Q: What are the two sequences?

A: The target is the ribonuclease VapC from Actinomycetes: MRLVLDASVLIAWLDPEDAHHEQVLHALNGAAREEWAISSLTLAEVMTRAAADEERFAALGEAIADLELVVLPVDDGDAESLARLRSVSGLRMPDCCVLLTASAHGGRILSTDAQLVRRAGDLGLDARLP

The starting design is an 82-residue minibinder: MSESRFEKRAMIIELLSLFFKVISAERRSNDPEDAREARELEMKALDLLQDAQRPDDGEFDDDFLFEYEDVVKEAKKFLEKQ

In silico complex, binder last:
């Protein structure tokens, strides 16, 4: 089973002060035996937002290698699909990359963003809050 | 010792979570001794994260597992005192 990670989950995991921190930690531990997938855009977002200092950036870089994440590229073949996903969902483009990852590669989306989860469900995708 | 790569992930999740919690506690601390203890834990945790990349087949040796358990225990005790 594949778990598709939204940036909100990783950001909440990496910030002990985030309101969803404990819920996300619990959900990730429960999914430790699943394949974790993330788009390259989502990963860049997490590296930029969650690792605001050198120590956190370094630790996150090591953990990415250790976690064996499946990092999925967004390439020129995805442009039409992303445009369609944005048109039907009304979500921002980074959120559409999460939808694309799940729709093109399979798996369930994990996100703390209730709007993303709802829109994914409207599209017939499996998406859940932590 | 043989260990699945998915058990490795659970260990890394816990270690990284503790690492970030220790950093947060360090930044809130007014006690130089707490700050020093936090720094030591951060260094140990980062060393473990780097060492976790070495097993080609995803298995950990006994030395890694002992250090992992020790660091996790120490970090939890430190955080409980905060």
């Amino acid at each position: 089973m594949r778990l598709v990670l939204d940036a909100s989950v990783l950001i909440a995991w990496l910030d002990p002060e985030d309101a969803h921190h404990e819920q996300v930690l619990h959900a990730l531990n429960g999914a430790a035996r699943e394949e974790w997938a993330i788009s390259s855009l989502t990963l860049a977002e997490v590296m930029t937002r969650a690792a605001a200092d050198e120590e956190r950036f370094a630790a996150l870089g090591e953990a990415i290698a250790d976690l064996e994440l499946v990092v999925l590229p967004v390439d020129d073949g995805d442009a039409e699909s992303l445009a369609r996903l944005r048109s039907v969902s009304g979500l921002r483009m980074p959120d559409c990359c999460v939808l694309l990852t799940a729709s093109a590669h399979g798996g369930r989306i994990l996100s703390t963003d209730a709007q993303l989860v709802r829109r994914a469900g409207d599209l017939g995708l499996d998406a859940r809050l932590p | 010792m043989s260990e699945s790569r998915f058990e490795k992930r659970a260990m890394i999740i816990e270690l990284l979570s503790l690492f970030f919690k220790v950093i947060s506690a360090e930044r809130r601390s007014n006690d130089p001794e707490d700050a020093r203890e936090a720094r030591e834990l951060e260094m140990k945790a980062l060393d473990l994260l780097q060492d976790a990349q070495r097993p080609d087949d995803g298995e950990f040796d006994d030395d890694f597992l002992f250090e992992y358990e020790d660091v996790v225990k120490e970090a939890k005790k430190f955080l409980e005192k905060q």

Q: Where do they meet?

A: Two binder helices cover a largely helical target surface. Its hydrophobic middle includes Trp13, Leu14, Trp36, Ala59, Ala63 and Leu67, bordered by charged residues such as Arg33, Arg56, Glu62 and Asp66. Every structure and outcome here is computed, and none is measured.

Q: How does the binder fare with p.Ala10Gln and p.Ser17Asp?

A: In its first helix, Ala10 grazes target Asn29 and Ser17 rests on target Leu25. The variant is predicted to bind much more tightly and becomes the working design. Gln10 brushes target Ala32, and Asp17 adds a hydrogen bond to target His21. Better polar contact may help, but neither mutation can be credited alone.

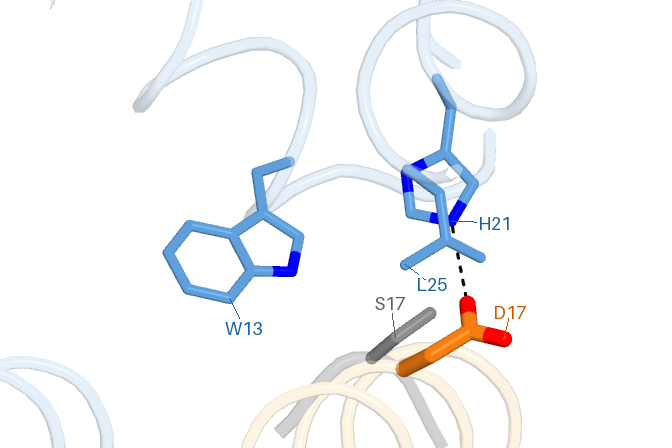
The p.Ser17Asp mutation near target Trp13, His21 and Leu25, with the old side chain gray, the new one orange and target residues blue. In every panel, a dashed line is a polar contact in that particular model; the text follows the consensus of the predictions, so the two can differ.

Q: What about p.Phe19Pro, p.Ala52Pro and p.Gln53Leu?

A: Phe19 lies against target Glu55 and Ala59. In the second helix, Ala52 skims target Asp66, while Gln53 hydrogen-bonds to target Glu62 and touches Ala65. This variant is far less likely to bind, by the model. No reliable placement emerges, plausibly because proline disrupts both helices.

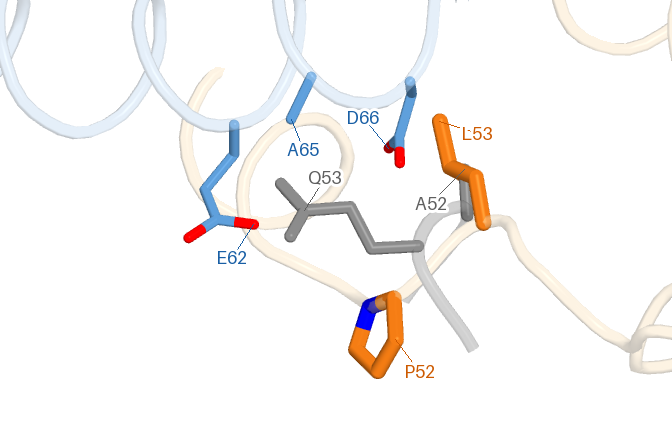
Mutations p.Gln53Leu and p.Ala52Pro near target Glu62, Ala65 and Asp66.

Q: And p.Gln53Met alone?

A: This replaces the amide bonded to target Glu62, and the predicted effect is negative. Methionine still touches target Ala65 but cannot donate that hydrogen bond, which probably explains the decline.

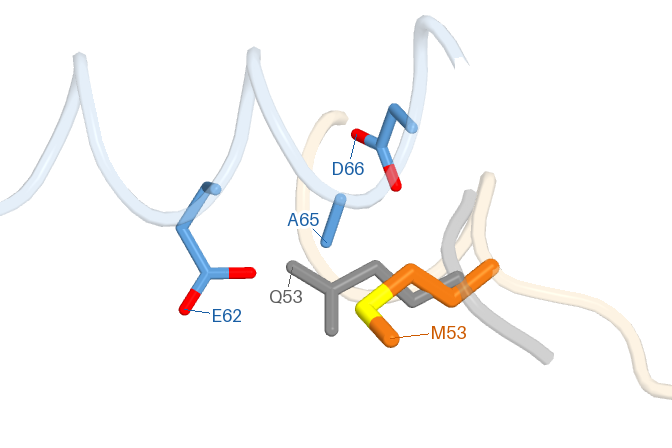
The p.Gln53Met mutation beside target Glu62, Ala65 and Asp66.

Q: What does p.Arg9Lys do?

A: First-helix Arg9 hydrogen-bonds to the target backbone at Ala32, Glu34 and Leu67, and leans on Trp36. The variant outperforms in silico and is carried forward. Lysine keeps the first two bonds and packs against target Leu67 instead of bonding to it. Its slimmer tip may fit this spot better.

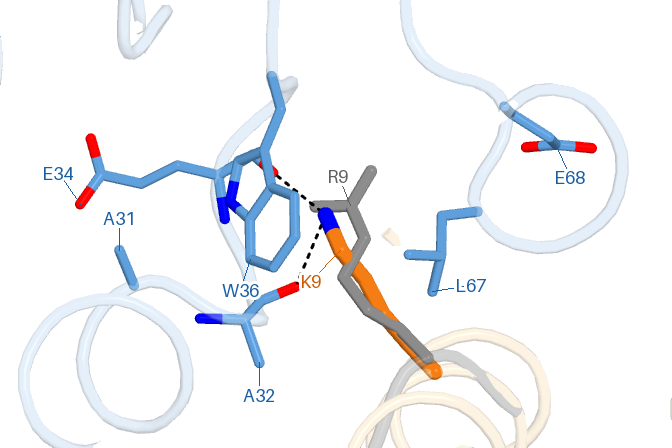
The p.Arg9Lys mutation among target Ala32, Glu34, Trp36 and Leu67.

Q: How about p.Ile13Val, p.Ile23Leu and p.Arg27Glu?

A: Along the first helix, Ile13 contacts target Trp36 and Ile23 contacts target Arg56. Arg27 forms salt bridges with target Asp53 and Glu55 but sits near the like-charged Arg56. The trio is predicted to bind more tightly and joins the working design.

Val13 touches target Trp13 and Trp36, with a backbone hydrogen bond to the former. Leu23 stays on target Arg56, which Glu27 now pairs with, despite nearing target Asp53. Both the packing and the charge reversal could contribute.

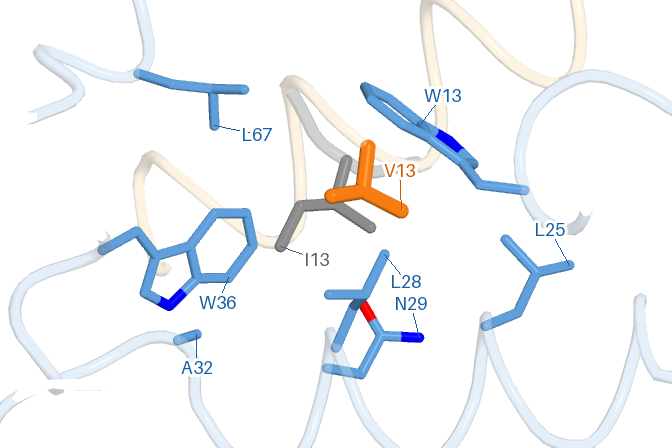
The p.Ile13Val mutation near target Trp13, Leu25 and Trp36.

Q: What happens with p.Lys21His?

A: First-helix Lys21 rests on target Pro16 and His21 and hydrogen-bonds to the latter. The variant badly underperforms in silico. The new histidine retains only target Pro16, and binder Gln10 and Val13 lose hydrogen bonds. A short, mostly neutral ring may be a poor substitute for lysine's reach and charge.

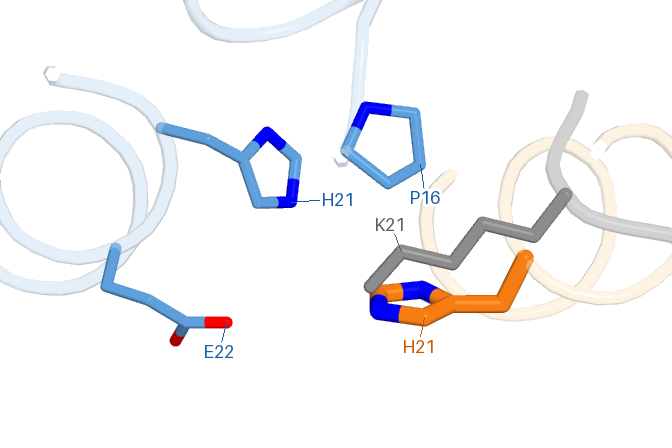
The p.Lys21His mutation beside target Pro16, His21 and Glu22.

Q: And p.Lys9Arg with p.Gln50Arg?

A: Lys9 sits against target Ala32, Trp36 and Leu67 and bonds to the Glu34 backbone; second-helix Gln50 touches target Glu62. The predicted effect is strongly negative. Arg9 regains its backbone bonds and Arg50 forms a salt bridge with target Glu62, but binder Gln10 and Val13 lose hydrogen bonds. The result fits a preference for Lys9, though Arg50's share is unknown.

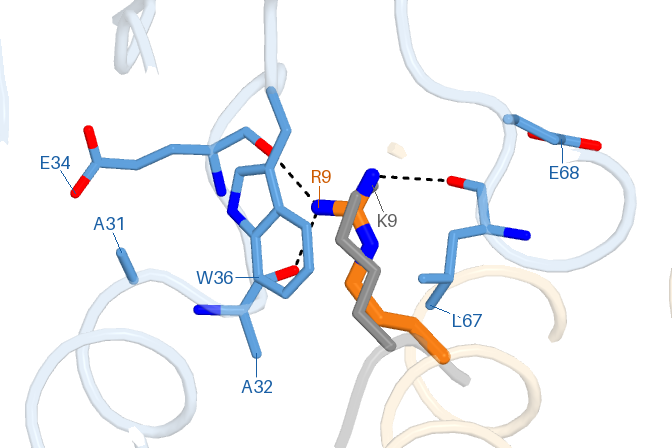
The p.Lys9Arg mutation among target Ala32, Glu34, Trp36 and Leu67.

Q: What comes of p.Gln10Met?

A: In the working design, Gln10 touches target Asn29 and Ala32 and hydrogen-bonds to the Asn29 backbone. Predicted binding is much weaker. Methionine keeps both packing contacts without the bond, suggesting that the amide matters more than the bulk.

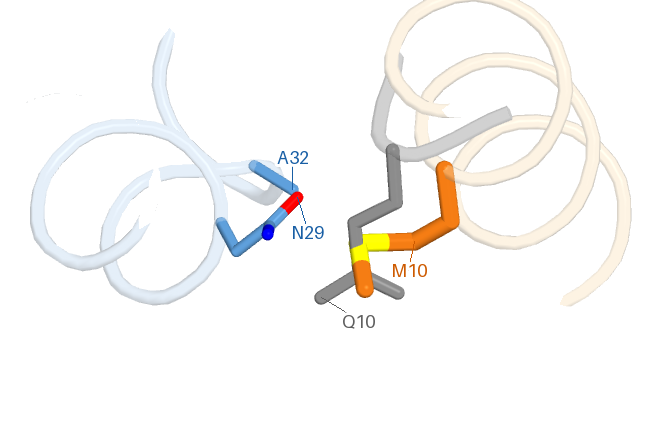
The p.Gln10Met mutation beside target Asn29 and Ala32.

Q: What about p.Phe6Val?

A: Phe6, early in the first helix, has no consistent target contact at this stage. The variant is more likely to bind, by the model, and becomes the working design. Val6 nestles against target Ala32 and Arg33, and binder Met1 and Glu3 also engage Arg33. The smaller side chain may let this end settle against the target loop.

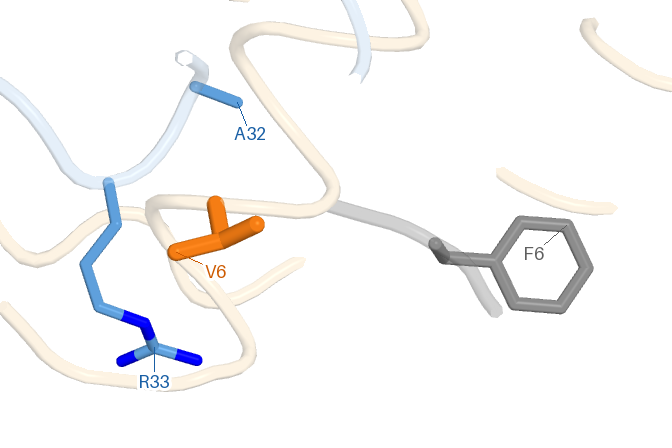
The p.Phe6Val mutation near target Ala32 and Arg33, with the old binder laid onto the new pose.

Q: How do p.Phe20Tyr, p.Lys21His and p.Gln53Met fare together?

A: First-helix Phe20 lies on target Leu14 and Arg56, while Lys21 and Gln53 bond to target His21 and Glu62, respectively. The combination is predicted to bind far more weakly. Tyr20 bonds to the target Arg56 backbone and the new histidine to target His21, but Met53 loses the Glu62 bond. The mutations at 21 and 53, each unfavorable alone, are the likely causes.

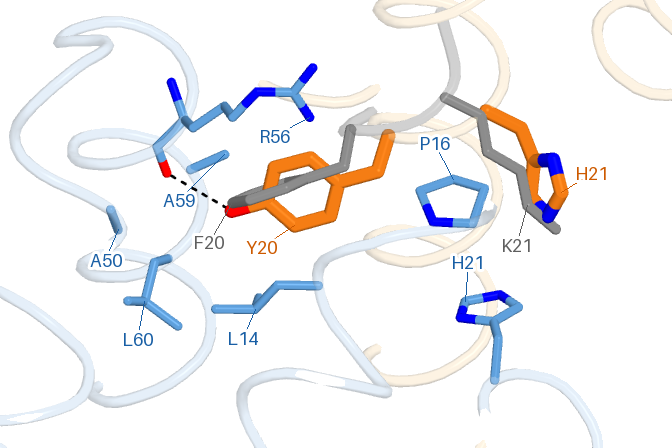
Mutations p.Phe20Tyr and p.Lys21His near target Leu14, Pro16, His21 and Arg56.

Q: And p.Phe20Tyr and p.Lys21His with p.Leu49Lys?

A: Phe20 and Lys21 start from those same contacts, and second-helix Leu49 packs against target Ala63. This variant underperforms heavily in silico. It has no dependable pose, so contacts cannot explain the result, though histidine at 21 is already suspect.

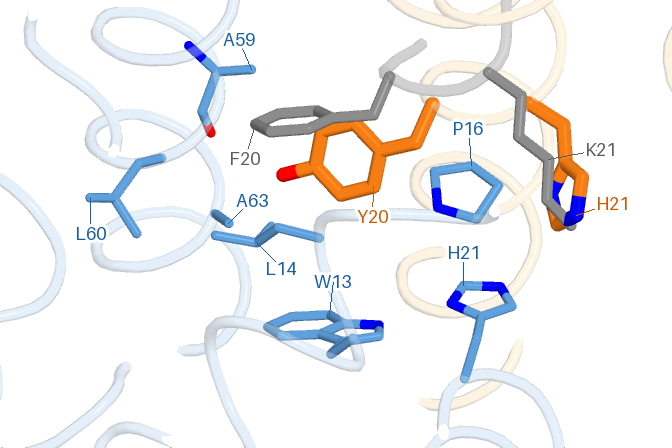
Mutations p.Phe20Tyr and p.Lys21His near target Trp13, Leu14, Pro16 and His21.

Q: What does p.Leu49Lys do by itself?

A: It puts a charge where leucine meets target Ala63. By the model, binding becomes far less likely. Lys49 forms salt bridges with target Glu62 and Asp66, but both it and binder Ile12 lose Ala63. Exposed ion pairs apparently cannot repay the lost hydrophobic packing.

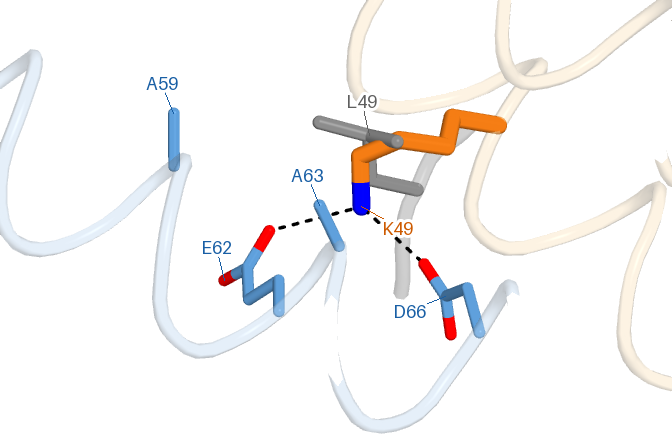
The p.Leu49Lys mutation among target Ala59, Glu62, Ala63 and Asp66.

Q: What if p.Asp17Ala and p.Phe20Tyr accompany p.Leu49Lys?

A: Asp17 bonds to target His21 and touches Leu25; Phe20 covers target Leu14 and Arg56, and Leu49 target Ala63. The predicted effect is large and negative. Ala17 loses the bond, Tyr20 adds contact with target Pro16, and Lys49 again trades packing for salt bridges, which could alone account for the drop.

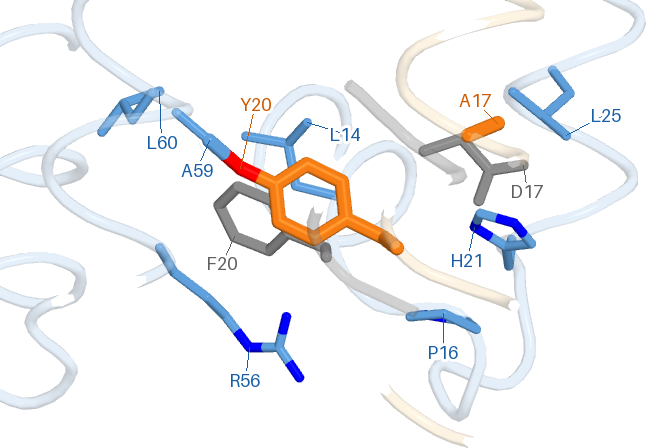
Mutations p.Phe20Tyr and p.Asp17Ala near target Leu14, His21, Leu25 and Arg56.

Q: And p.Asp17Ala alone?

A: It removes the carboxylate bonded to target His21. Predicted binding is about the same, so the working design keeps Asp17. Alanine only grazes target Trp13, His21 and Leu25, implying that the bond adds little.

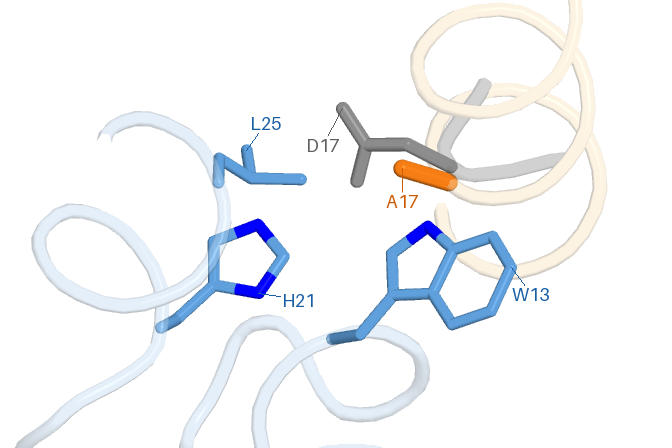
The p.Asp17Ala mutation near target Trp13, His21 and Leu25.

Q: What about p.Leu16Lys?

A: First-helix Leu16 sits among target Trp13, Leu14, Ala59, Leu60 and Ala63. The variant is much less likely to bind, by the model. No convincing pose is found, probably because burying a charge in this nonpolar pocket is costly.

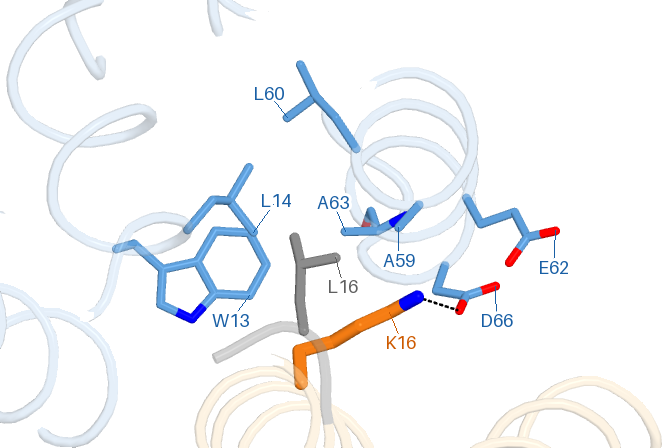
The p.Leu16Lys mutation near target Trp13, Leu14, Ala59, Leu60 and Ala63.

Q: How does p.Phe20Tyr fare on its own?

A: It adds a hydroxyl to the ring lying on target Leu14 and Arg56. The variant performs about equally in silico and is not adopted. Tyrosine preserves that packing and bonds to the target backbone at Ala50 and Arg56, perhaps just offsetting the cost of taking its hydroxyl out of water.

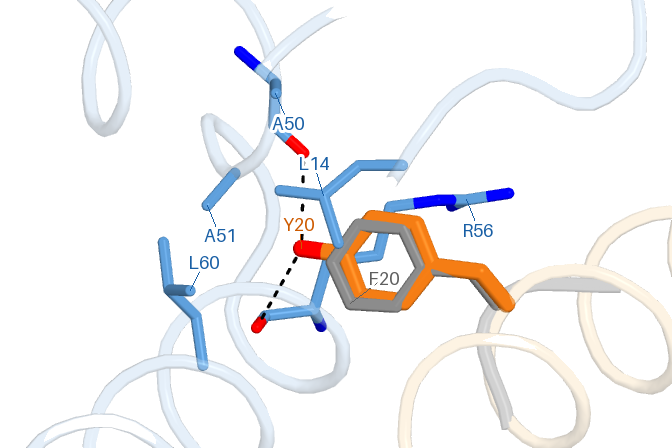
The p.Phe20Tyr mutation near target Leu14, Ala50 and Arg56.

Q: And p.Glu14Asp?

A: First-helix Glu14 makes no lasting target contact. The predicted effect is neutral, and Glu14 stays. Aspartate gains a hydrogen bond to target Asn29, possibly too exposed to matter.

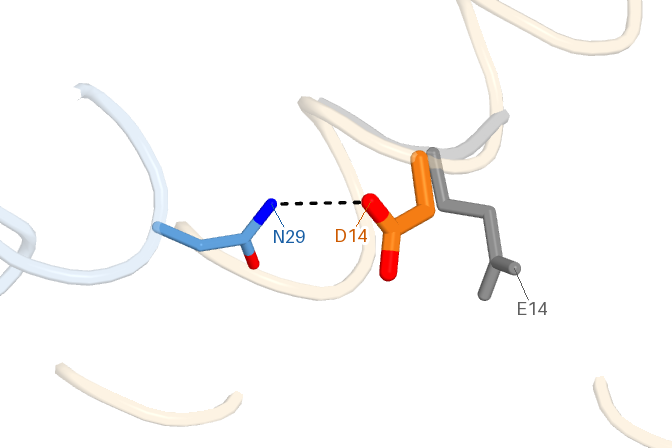
The p.Glu14Asp mutation beside target Asn29.

Q: What happens with p.Arg39Lys and p.Leu49Lys?

A: In the second helix, Arg39 has no stable target partner, while Leu49 touches target Ala63. The pair is predicted to bind much more weakly. Lys39 forms a salt bridge with target Glu55, and Lys49 with target Glu62 and Asp66. Losing the leucine's packing is again the likely cause.

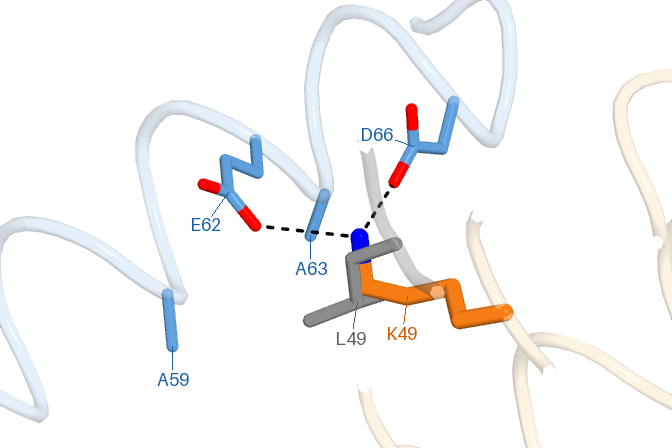
The p.Leu49Lys mutation near target Glu62, Ala63 and Asp66.

Q: How about p.Glu14Asp with p.Phe20Tyr?

A: Glu14 lacks a regular partner, and Phe20 rests on target Leu14 and Arg56. Binding is about as likely as before, by the model, so neither is kept. Asp14 bonds to target Asn29 and Tyr20 to the target backbone at Ala50 and Arg56, apparently adding no more together than separately.

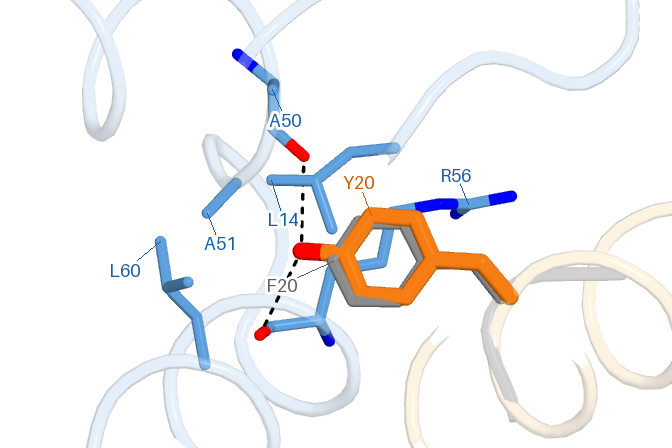
The p.Phe20Tyr mutation beside target Leu14, Ala50 and Arg56.

Q: Which design is best overall?

A: The one carrying p.Phe6Val, p.Arg9Lys, p.Ala10Gln, p.Ile13Val, p.Ser17Asp, p.Ile23Leu and p.Arg27Glu. It far outperforms the start in silico, with a confidently modelled interface.

Its sequence is: MSESRVEKKQMIVELLDLFFKVLSAEERSNDPEDAREARELEMKALDLLQDAQRPDDGEFDDDFLFEYEDVVKEAKKFLEKQ

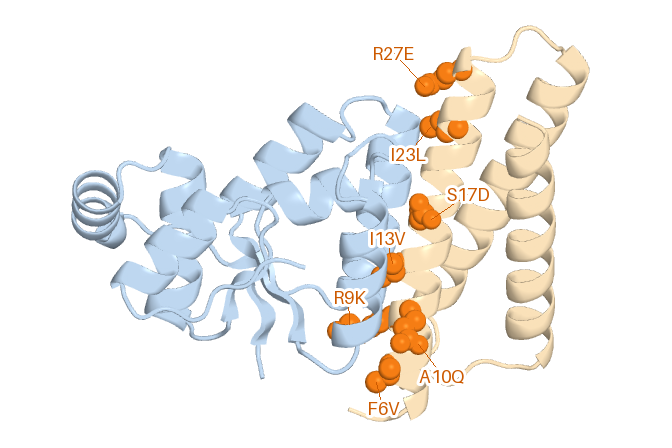
The whole final complex, with the target pale blue, the binder pale orange and side chains that differ from the start as orange spheres.

Q: What does this target want from a binder?

A: The predictions favor a hydrophobic center, with binder Leu16 in the pocket by target Trp13 and Leu49 on target Ala63. Binder position 20 accepts either phenylalanine or tyrosine, and compact Val6 suits the target's Ala32–Arg33 loop.

Around that center, they favor binder Lys9 and Gln10 bonding to the target backbone, Lys21 reaching target His21, and Gln53 bonding to target Glu62. Binder Val13, Leu23 and Glu27 are supported only as a group, while positions 14 and 17 tolerate the substitutions tried.

They disfavor lysine at 16 or 49, histidine at 21, methionine in place of either bonding glutamine and, probably, proline within the helices. Extra hydrogen bonds or salt bridges do not by themselves improve predicted binding, especially when they cost hydrophobic packing.